Client: What surface does this minibinder cover on its target, 6-carboxy-5,6,7,8-tetrahydropterin synthase from Eubacteriales?

Target sequence: MNDKYRRYNFKFYLNASHAIYLSGKLGQSHPHTWEIALDTIKIGDDFVQFDAIERMIESYLIFFQDKNLNQTSPFDSMNPTLETISSYFKDEIGKLLAEKGWALIRIEVAETPSRSYIIDLSDDYLSNFAPFDTTSRPSSGASERLSDEADRLLDQILD

Starting binder: NRRLMRRAAIYAIILHFLAYQWHRARREAERNGGTPAEQRRLRELRRETRGALYEFAVTLLMMQ

Predicted complex (target, then binder):
């Protein structure tokens, strides 16, 4: 089971500046070398092409490289805090990874080596499934009961 | 117990991802008329999702 869902970490670097609004006032612009660390799972049995994933993410990040984020869409229309930047990259990089059969499970965006924001997607997804009924006695047929429950939940998830 | 919780959380992510992939593949098949390759992809995703649901259920049972 764990071998089927192979887990990998990728790290990328972004040179970009930003300023944030505090109490309605735009602060001073600060340049950073942002570290974007992605904790991922490869879904499926197919051959892993690491360089294809790396090139895809680097190509996406080129749009932001060496930019002032306050003047770069979409951050020109939001307060580009560590948290909002991280949330945006979580969503967009997650979509790119998903198109290639990779699930994003955690993103960590470091503004500096000592300061980062972490989004652990596992916390968001556990509430999406009804608990299995485990109060039933599993004296015999426990495997069959779990299979029946999986079939029931499958129809719910894929409808 | 923390290990089981983390395992359950990872399976929840896998399931969300597989559901997303299945719905995306279904929309693509609807647009293209459901080619044999698209139908095979949908069956594979359904089978994979069922397997992940089974393992998720096992993990939840072990946490009790």
């Amino acid at each position: 089971m764990n071998d089927k869902y192979r887990r990998y970490n990728f790290k990328f670097y972004l040179n970009a500046s930003h300023a944030i609004y505090l109490s309605g006032k735009l602060g001073q612009s600060h340049p950073h070398t942002w570290e974007i660390a992605l904790d991922t799972i490869k879904i499926g049995d197919d051959f892993v092409q690491f360089d294809a994933i790396e090139r895809m993410i680097e190509s996406y990040l080129i749009f932001f490289q060496d930019k002032n984020l306050n003047q770069t869409s979409p951050f020109d229309s939001m307060n580009p805090t560590l948290e909002t930047i991280s949330s945006y990259f979580k969503d967009e990089i997650g979509k790119l990874l998903a198109e290639k059969g990779w699930a994003l499970i955690r993103i960590e965006v470091a503004e500096t080596p000592s300061r980062s924001y972490i989004i652990d997607l596992s916390d968001d997804y556990l509430s999406n499934f009804a608990p299995f009924d485990t109060t039933s006695r599993p004296s015999s047929g426990a495997s069959e009961r779990l299979s029946d429950e999986a079939d029931r939940l499958l129809d719910q998830i894929l409808d | 117990n923390r290990r089981l919780m983390r395992r359950a959380a990872i399976y929840a992510i896998i399931l969300h991802f597989l559901a997303y992939q299945w719905h995306r593949a279904r929309r693509e098949a609807e647009r293209n008329g459901g080619t044999p390759a698209e139908q095979r992809r949908l069956r594979e995703l359904r089978r994979e999702t069922r397997g992940a649901l089974y393992e998720f259920a096992v993990t939840l049972l072990m946490m009790q």

Consultant: Its two helices cover a largely hydrophobic surface with charged edges. The first lies across the target's strands and neighbouring helices, while the second mainly follows the target's C-terminal helix. Every structure and outcome here is a computed prediction, untested by experiment. Each candidate is compared with the parent, the best design up to that point.

Client: What happens on changing alanine 57 to valine? This second-helix alanine rests on target Phe132.

Consultant: The modelled interface stays about the same, so the parent stands. Valine keeps Phe132 and reaches target Leu146, but the extra packing brings no evident benefit.

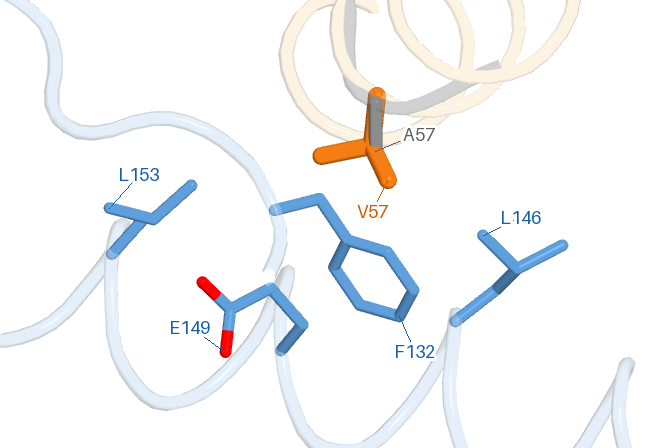
Alanine 57 to valine near target Phe132 and Leu146, with the old side chain gray, the new one orange and target residues blue. Only one of the repeated predictions is pictured each time, with dashes for its possible hydrogen bonds; the text goes by what most predictions agree on, which may be fewer bonds.

Client: And threonine 49 to glutamine, where the same helix meets target Leu154 and Leu158?

Consultant: The modelled interface deteriorates, and the substitution is dropped. The binder cannot be placed reliably, so its new contacts are unknown. A longer polar side chain may sit poorly against those leucines.

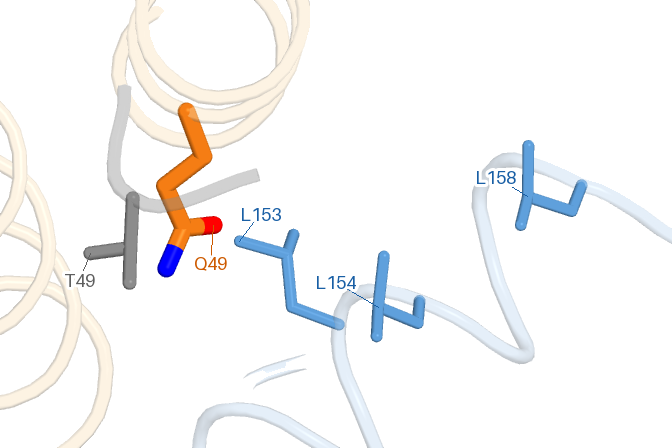
Threonine 49 to glutamine beside target Leu153, Leu154 and Leu158.

Client: What about arginine 24 to lysine with arginine 46 to tyrosine? First-helix Arg24 grazes target Ala98 and Glu99. Second-helix Arg46 lies on target Leu154 and Leu158 and forms a salt bridge with Asp155.

Consultant: With this pair the modelled interface deteriorates, and neither is kept. No dependable pose emerges. Tyrosine cannot form that salt bridge, a plausible cause, although the lysine could also contribute.

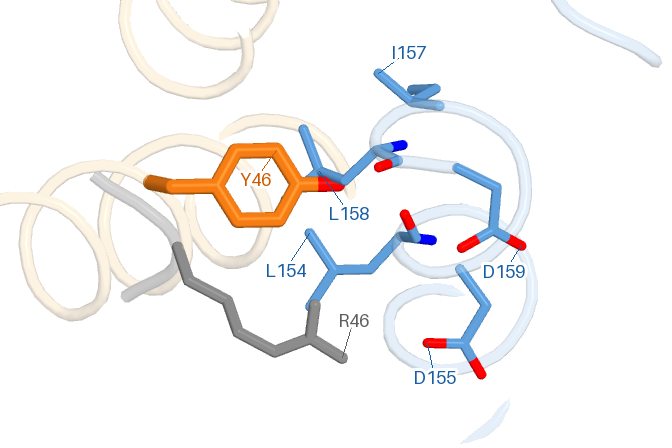
Arginine 46 to tyrosine, laid onto the parent's pose, near target Leu154, Asp155 and Leu158.

Client: How about alanine 9 to aspartate with glutamine 21 to isoleucine, both in the first helix? The alanine touches target Ser122 and Leu126, and the glutamine hydrogen-bonds to the backbone of target Ala98.

Consultant: The modelled interface is essentially unchanged, so the parent stays. Aspartate keeps the alanine's contacts but approaches the like charge of target Asp123. Isoleucine loses the hydrogen bond and only brushes target Ile43. The contacts don't explain why this is tolerated.

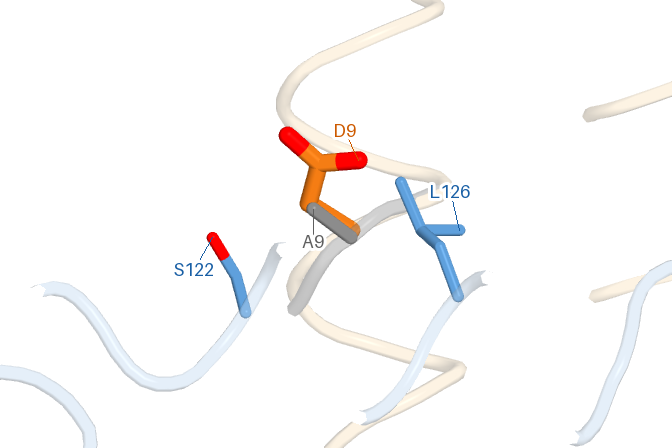
Alanine 9 to aspartate beside target Ser122 and Leu126.

Client: Take isoleucine 14 to phenylalanine with leucine 53 to phenylalanine, one in each helix. The isoleucine meets target Tyr5, Ile41 and Ile43; the leucine meets target Ala150, Leu153, Leu154 and Ile157.

Consultant: The modelled interface deteriorates, and the candidate is set aside. Its placement is uncertain. These closely packed sites may lack room for a ring, but either substitution could be responsible.

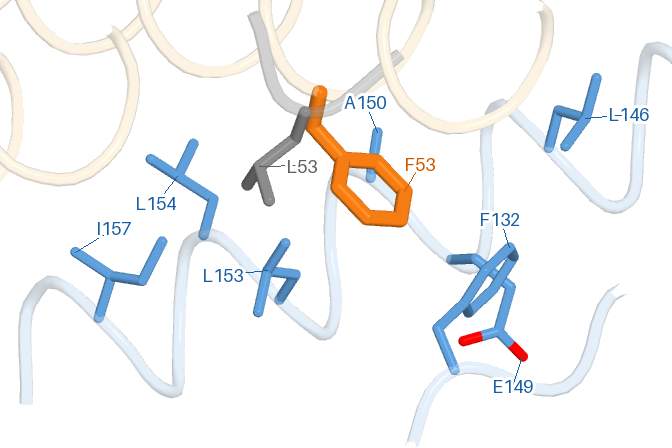
Leucine 53 to phenylalanine among target Ala150, Leu153, Leu154 and Ile157.

Client: What of leucine 61 to aspartate? It sits near the second helix's end, against target Thr134.

Consultant: The modelled interface improves, making this the parent. Aspartate forms a salt bridge with target Arg145 and touches target Leu146, which binder Ala57 now also reaches. Charge pairing probably suits this edge better than a hydrophobic side chain does.

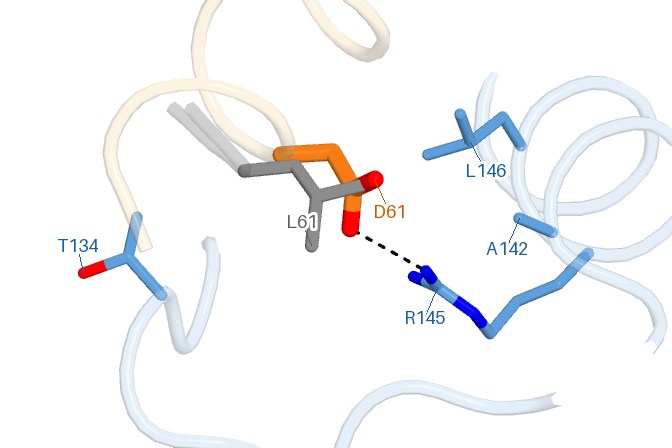
Leucine 61 to aspartate near target Thr134, Arg145 and Leu146.

Client: And arginine 7 to valine, early in the first helix, where the arginine just skims target Met1?

Consultant: There is no real change in the modelled interface, and arginine stays. Valine also only skims Met1, so little seems gained or lost.

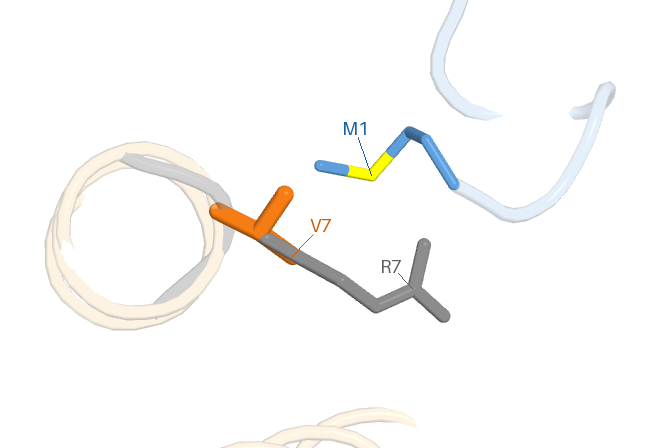
Arginine 7 to valine beside target Met1.

Client: What about threonine 49 to tyrosine, at the site against target Leu154 and Leu158?

Consultant: Here the modelled interface deteriorates, so threonine remains. Tyrosine contacts target Ala150, Leu153 and Leu154. Meanwhile binder Arg46 loses target Leu158, and binder Arg50 loses target Leu154 and its hydrogen bond to the Ser147 backbone. Together with the glutamine result, this suggests that larger side chains disturb the local fit.

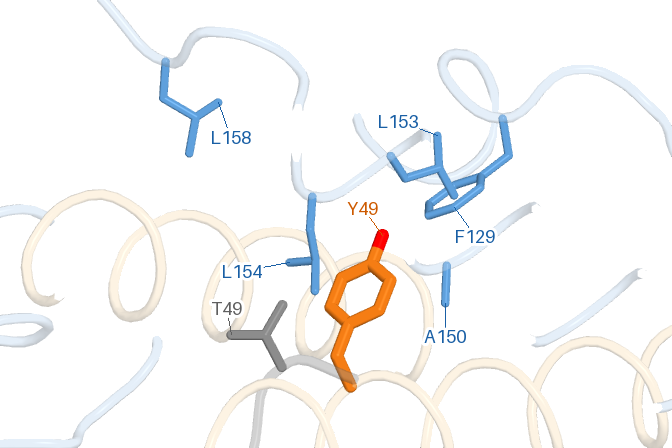
Threonine 49 to tyrosine near target Ala150, Leu153, Leu154 and Leu158.

Client: Consider phenylalanine 17 to threonine with phenylalanine 56 to tyrosine. First-helix Phe17 covers target Ile43, Ala98, Gly101, Trp102 and Ala103; second-helix Phe56 meets target Leu126, Phe129 and Phe132.

Consultant: The modelled interface improves, and both carry forward. Threonine retains target Ile43, Ala98 and Ala103, tyrosine retains Phe132, and binder Leu18 gains target Ile43. A smaller residue might let the first helix settle differently, but neither substitution can be credited alone.

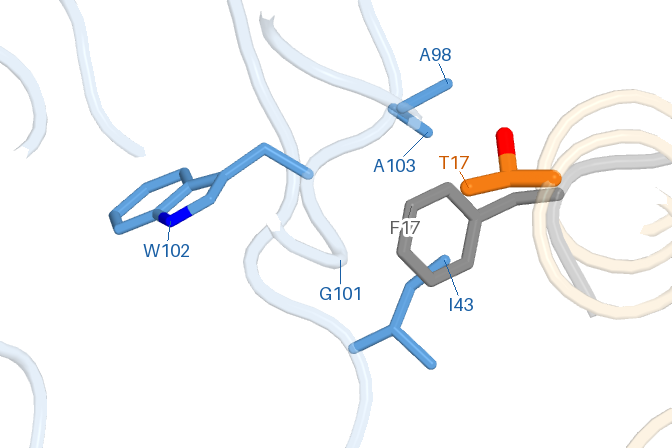
Phenylalanine 17 to threonine near target Ile43, Ala98 and Ala103.

Client: How does arginine 7 to glutamate fare? In this parent, the arginine hydrogen-bonds to the backbone of target Asn2 and pairs with target Asp3.

Consultant: This candidate becomes the parent, as the modelled interface improves. Glutamate touches target Met1 and hydrogen-bonds to its backbone. Binder Tyr11 gains contacts with target Met1 and Asn2, and binder Glu48 gains a salt bridge with target Lys4. Since valine made no difference earlier, the acidic group may matter more than removing arginine, perhaps by suiting the target's N-terminus.

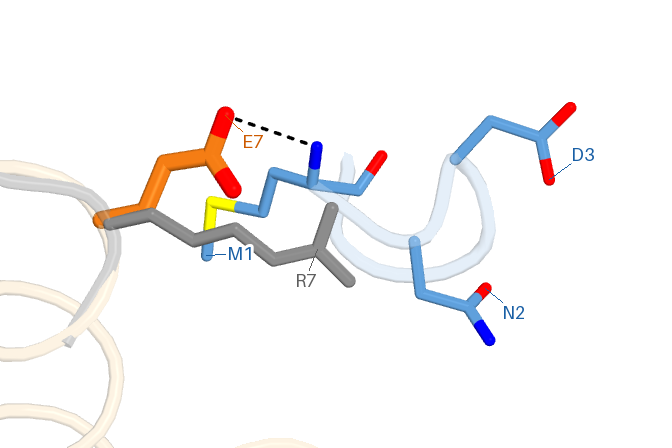
Arginine 7 to glutamate beside target Met1, Asn2 and Asp3.

Client: And alanine 12 to phenylalanine, where the first helix faces target Tyr125 and Phe129?

Consultant: The modelled interface holds about level, and alanine is retained. The ring touches Phe129 but not Tyr125, so it appears to be accommodated without adding useful packing.

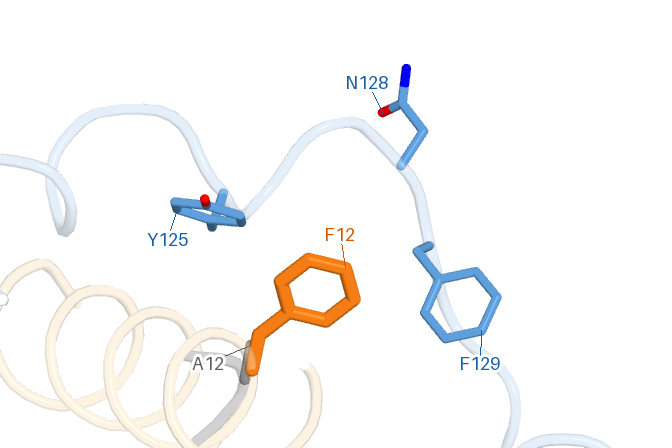
Alanine 12 to phenylalanine near target Tyr125, Asn128 and Phe129.

Client: What about alanine 57 to isoleucine, at the contact with target Phe132?

Consultant: Little changes in the modelled interface, so the parent stands. Isoleucine trades Phe132 for target Leu146, Glu149 and Ala150. The first helix loses some packing, which may offset the new contacts.

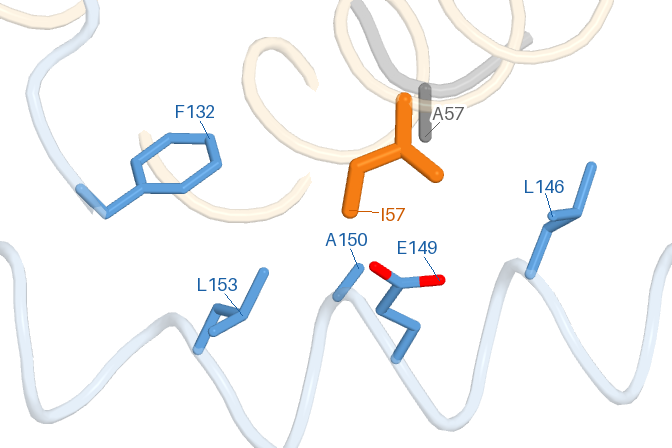
Alanine 57 to isoleucine near target Phe132, Leu146, Glu149 and Ala150.

Client: Take alanine 12 to leucine with glutamate 48 to glutamine. The alanine touches target Tyr125 and Phe129, and the second-helix glutamate pairs with target Lys4.

Consultant: The modelled interface deteriorates, and both are discarded. Leucine keeps the aromatic contacts. Glutamine loses the salt bridge and merely grazes target Ile43 and Gly44; binder Glu55 takes over target Lys4, while binder Glu7 and Ile10 lose target Met1. Because position 12 tolerates phenylalanine, the lost charge is the likelier cause, though no candidate isolates it.

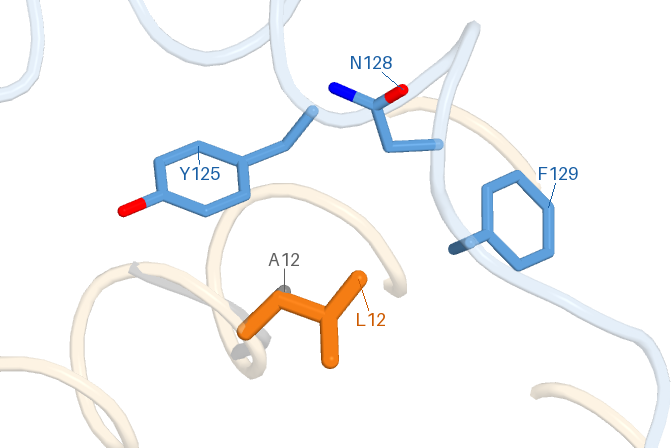
Alanine 12 to leucine near target Tyr125, Asn128 and Phe129.

Client: How about tyrosine 11 to phenylalanine with histidine 23 to arginine, both in the first helix? The tyrosine lies against target Met1 and Tyr5 and hydrogen-bonds to the Asn2 backbone. The histidine touches target Leu158.

Consultant: The modelled interface is much as before, and neither is adopted. Phenylalanine keeps the packing without the hydrogen bond, and arginine finds no lasting partner. Both the hydroxyl and the histidine contact seem dispensable here.

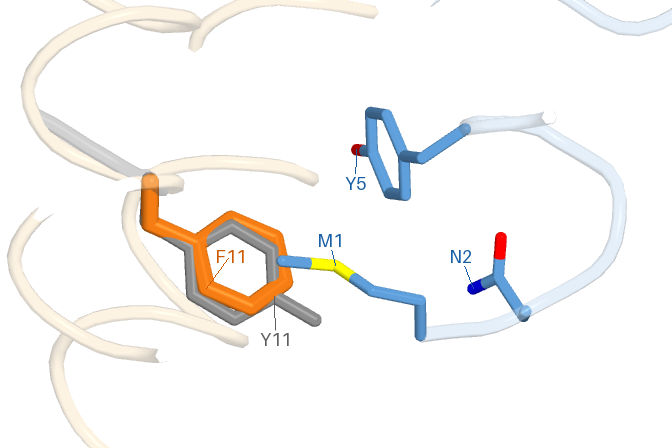
Tyrosine 11 to phenylalanine beside target Met1, Asn2 and Tyr5.

Client: And leucine 15 to alanine? This first-helix leucine rests on target Phe129.

Consultant: The modelled interface improves, and alanine carries forward. It hardly reaches target Ile157, but binder Leu53 now meets target Phe129, binder Thr17 contacts target Ala103, and binder Gln21 hydrogen-bonds to the backbone of target Glu99. Removing bulk may let the helices seat better, even though binder Glu7 and Tyr11 lose their hydrogen bonds to the target's N-terminal backbone.

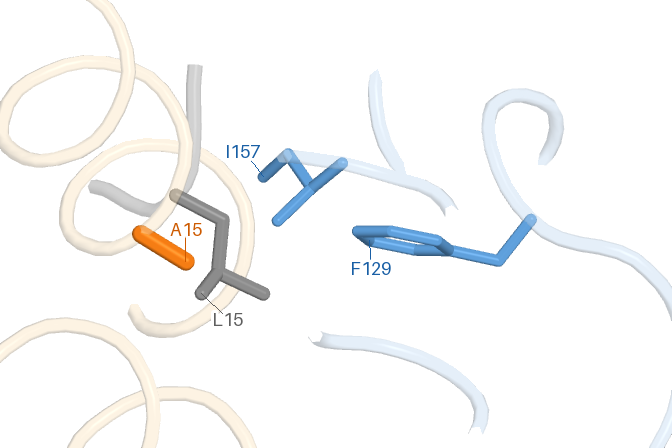
Leucine 15 to alanine near target Phe129 and Ile157.

Client: What does alanine 57 to isoleucine do in this parent, where the alanine still touches target Phe132?

Consultant: It leaves the modelled interface about the same and is not kept. Isoleucine holds Phe132 and adds target Leu146, Glu149, Ala150 and Leu153, while binder Ala12 loses target Phe129. More contacts need not mean a better fit.

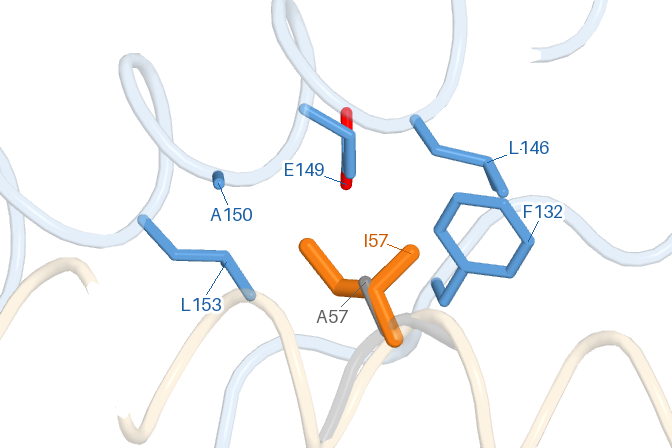
Alanine 57 to isoleucine among target Phe132, Leu146, Glu149, Ala150 and Leu153.

Client: Which design is best overall?

Consultant: The one combining arginine 7 to glutamate, leucine 15 to alanine, phenylalanine 17 to threonine, phenylalanine 56 to tyrosine and leucine 61 to aspartate. Its modelled interface is far better than the starting one and is predicted with confidence.

Its sequence: NRRLMREAAIYAIIAHTLAYQWHRARREAERNGGTPAEQRRLRELRRETRGALYEYAVTLDMMQ

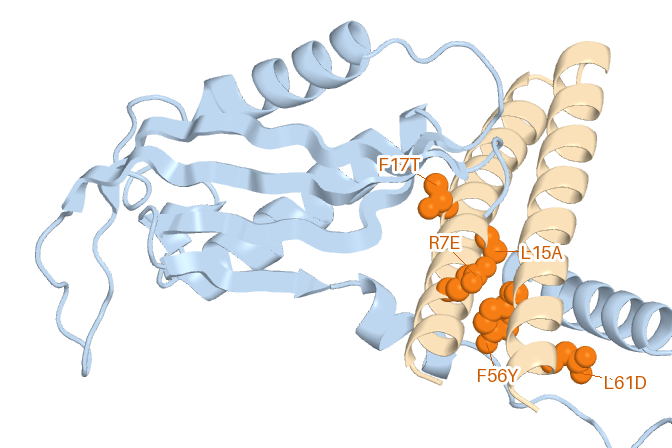
The whole final complex, with the target pale blue, the binder pale orange and side chains that differ from the start as orange spheres.

Client: So what does this target want from a binder?

Consultant: The predictions favor a hydrophobic core without excess bulk. Binder Ile13 meets target Ile105, Leu121 and Tyr125; binder Ile14 meets target Tyr5, Ile41 and Ile43; and binder Leu53 meets target Phe129, Leu153 and Leu154. Around these, they favor compact binder residues: alanine at 15, threonine at 49, and threonine at 17 in combination with tyrosine at 56.

At the edges, they favor complementary charges: binder Asp61, Arg46, Arg50 and Glu48 pair with target Arg145, Asp155, Asp151 and Lys4, respectively. Only Asp61 among these is supported by a single substitution. Glutamate is also favored at binder position 7, although its direct contacts do not persist.

The predictions argue against glutamine or tyrosine at binder position 49. Less certainly, because the substitutions come in pairs, they argue against rings at 14 and 53 together, and against removing the charges at 46 or 48. Enlarging binder Ala12 or Ala57 brings no predicted gain.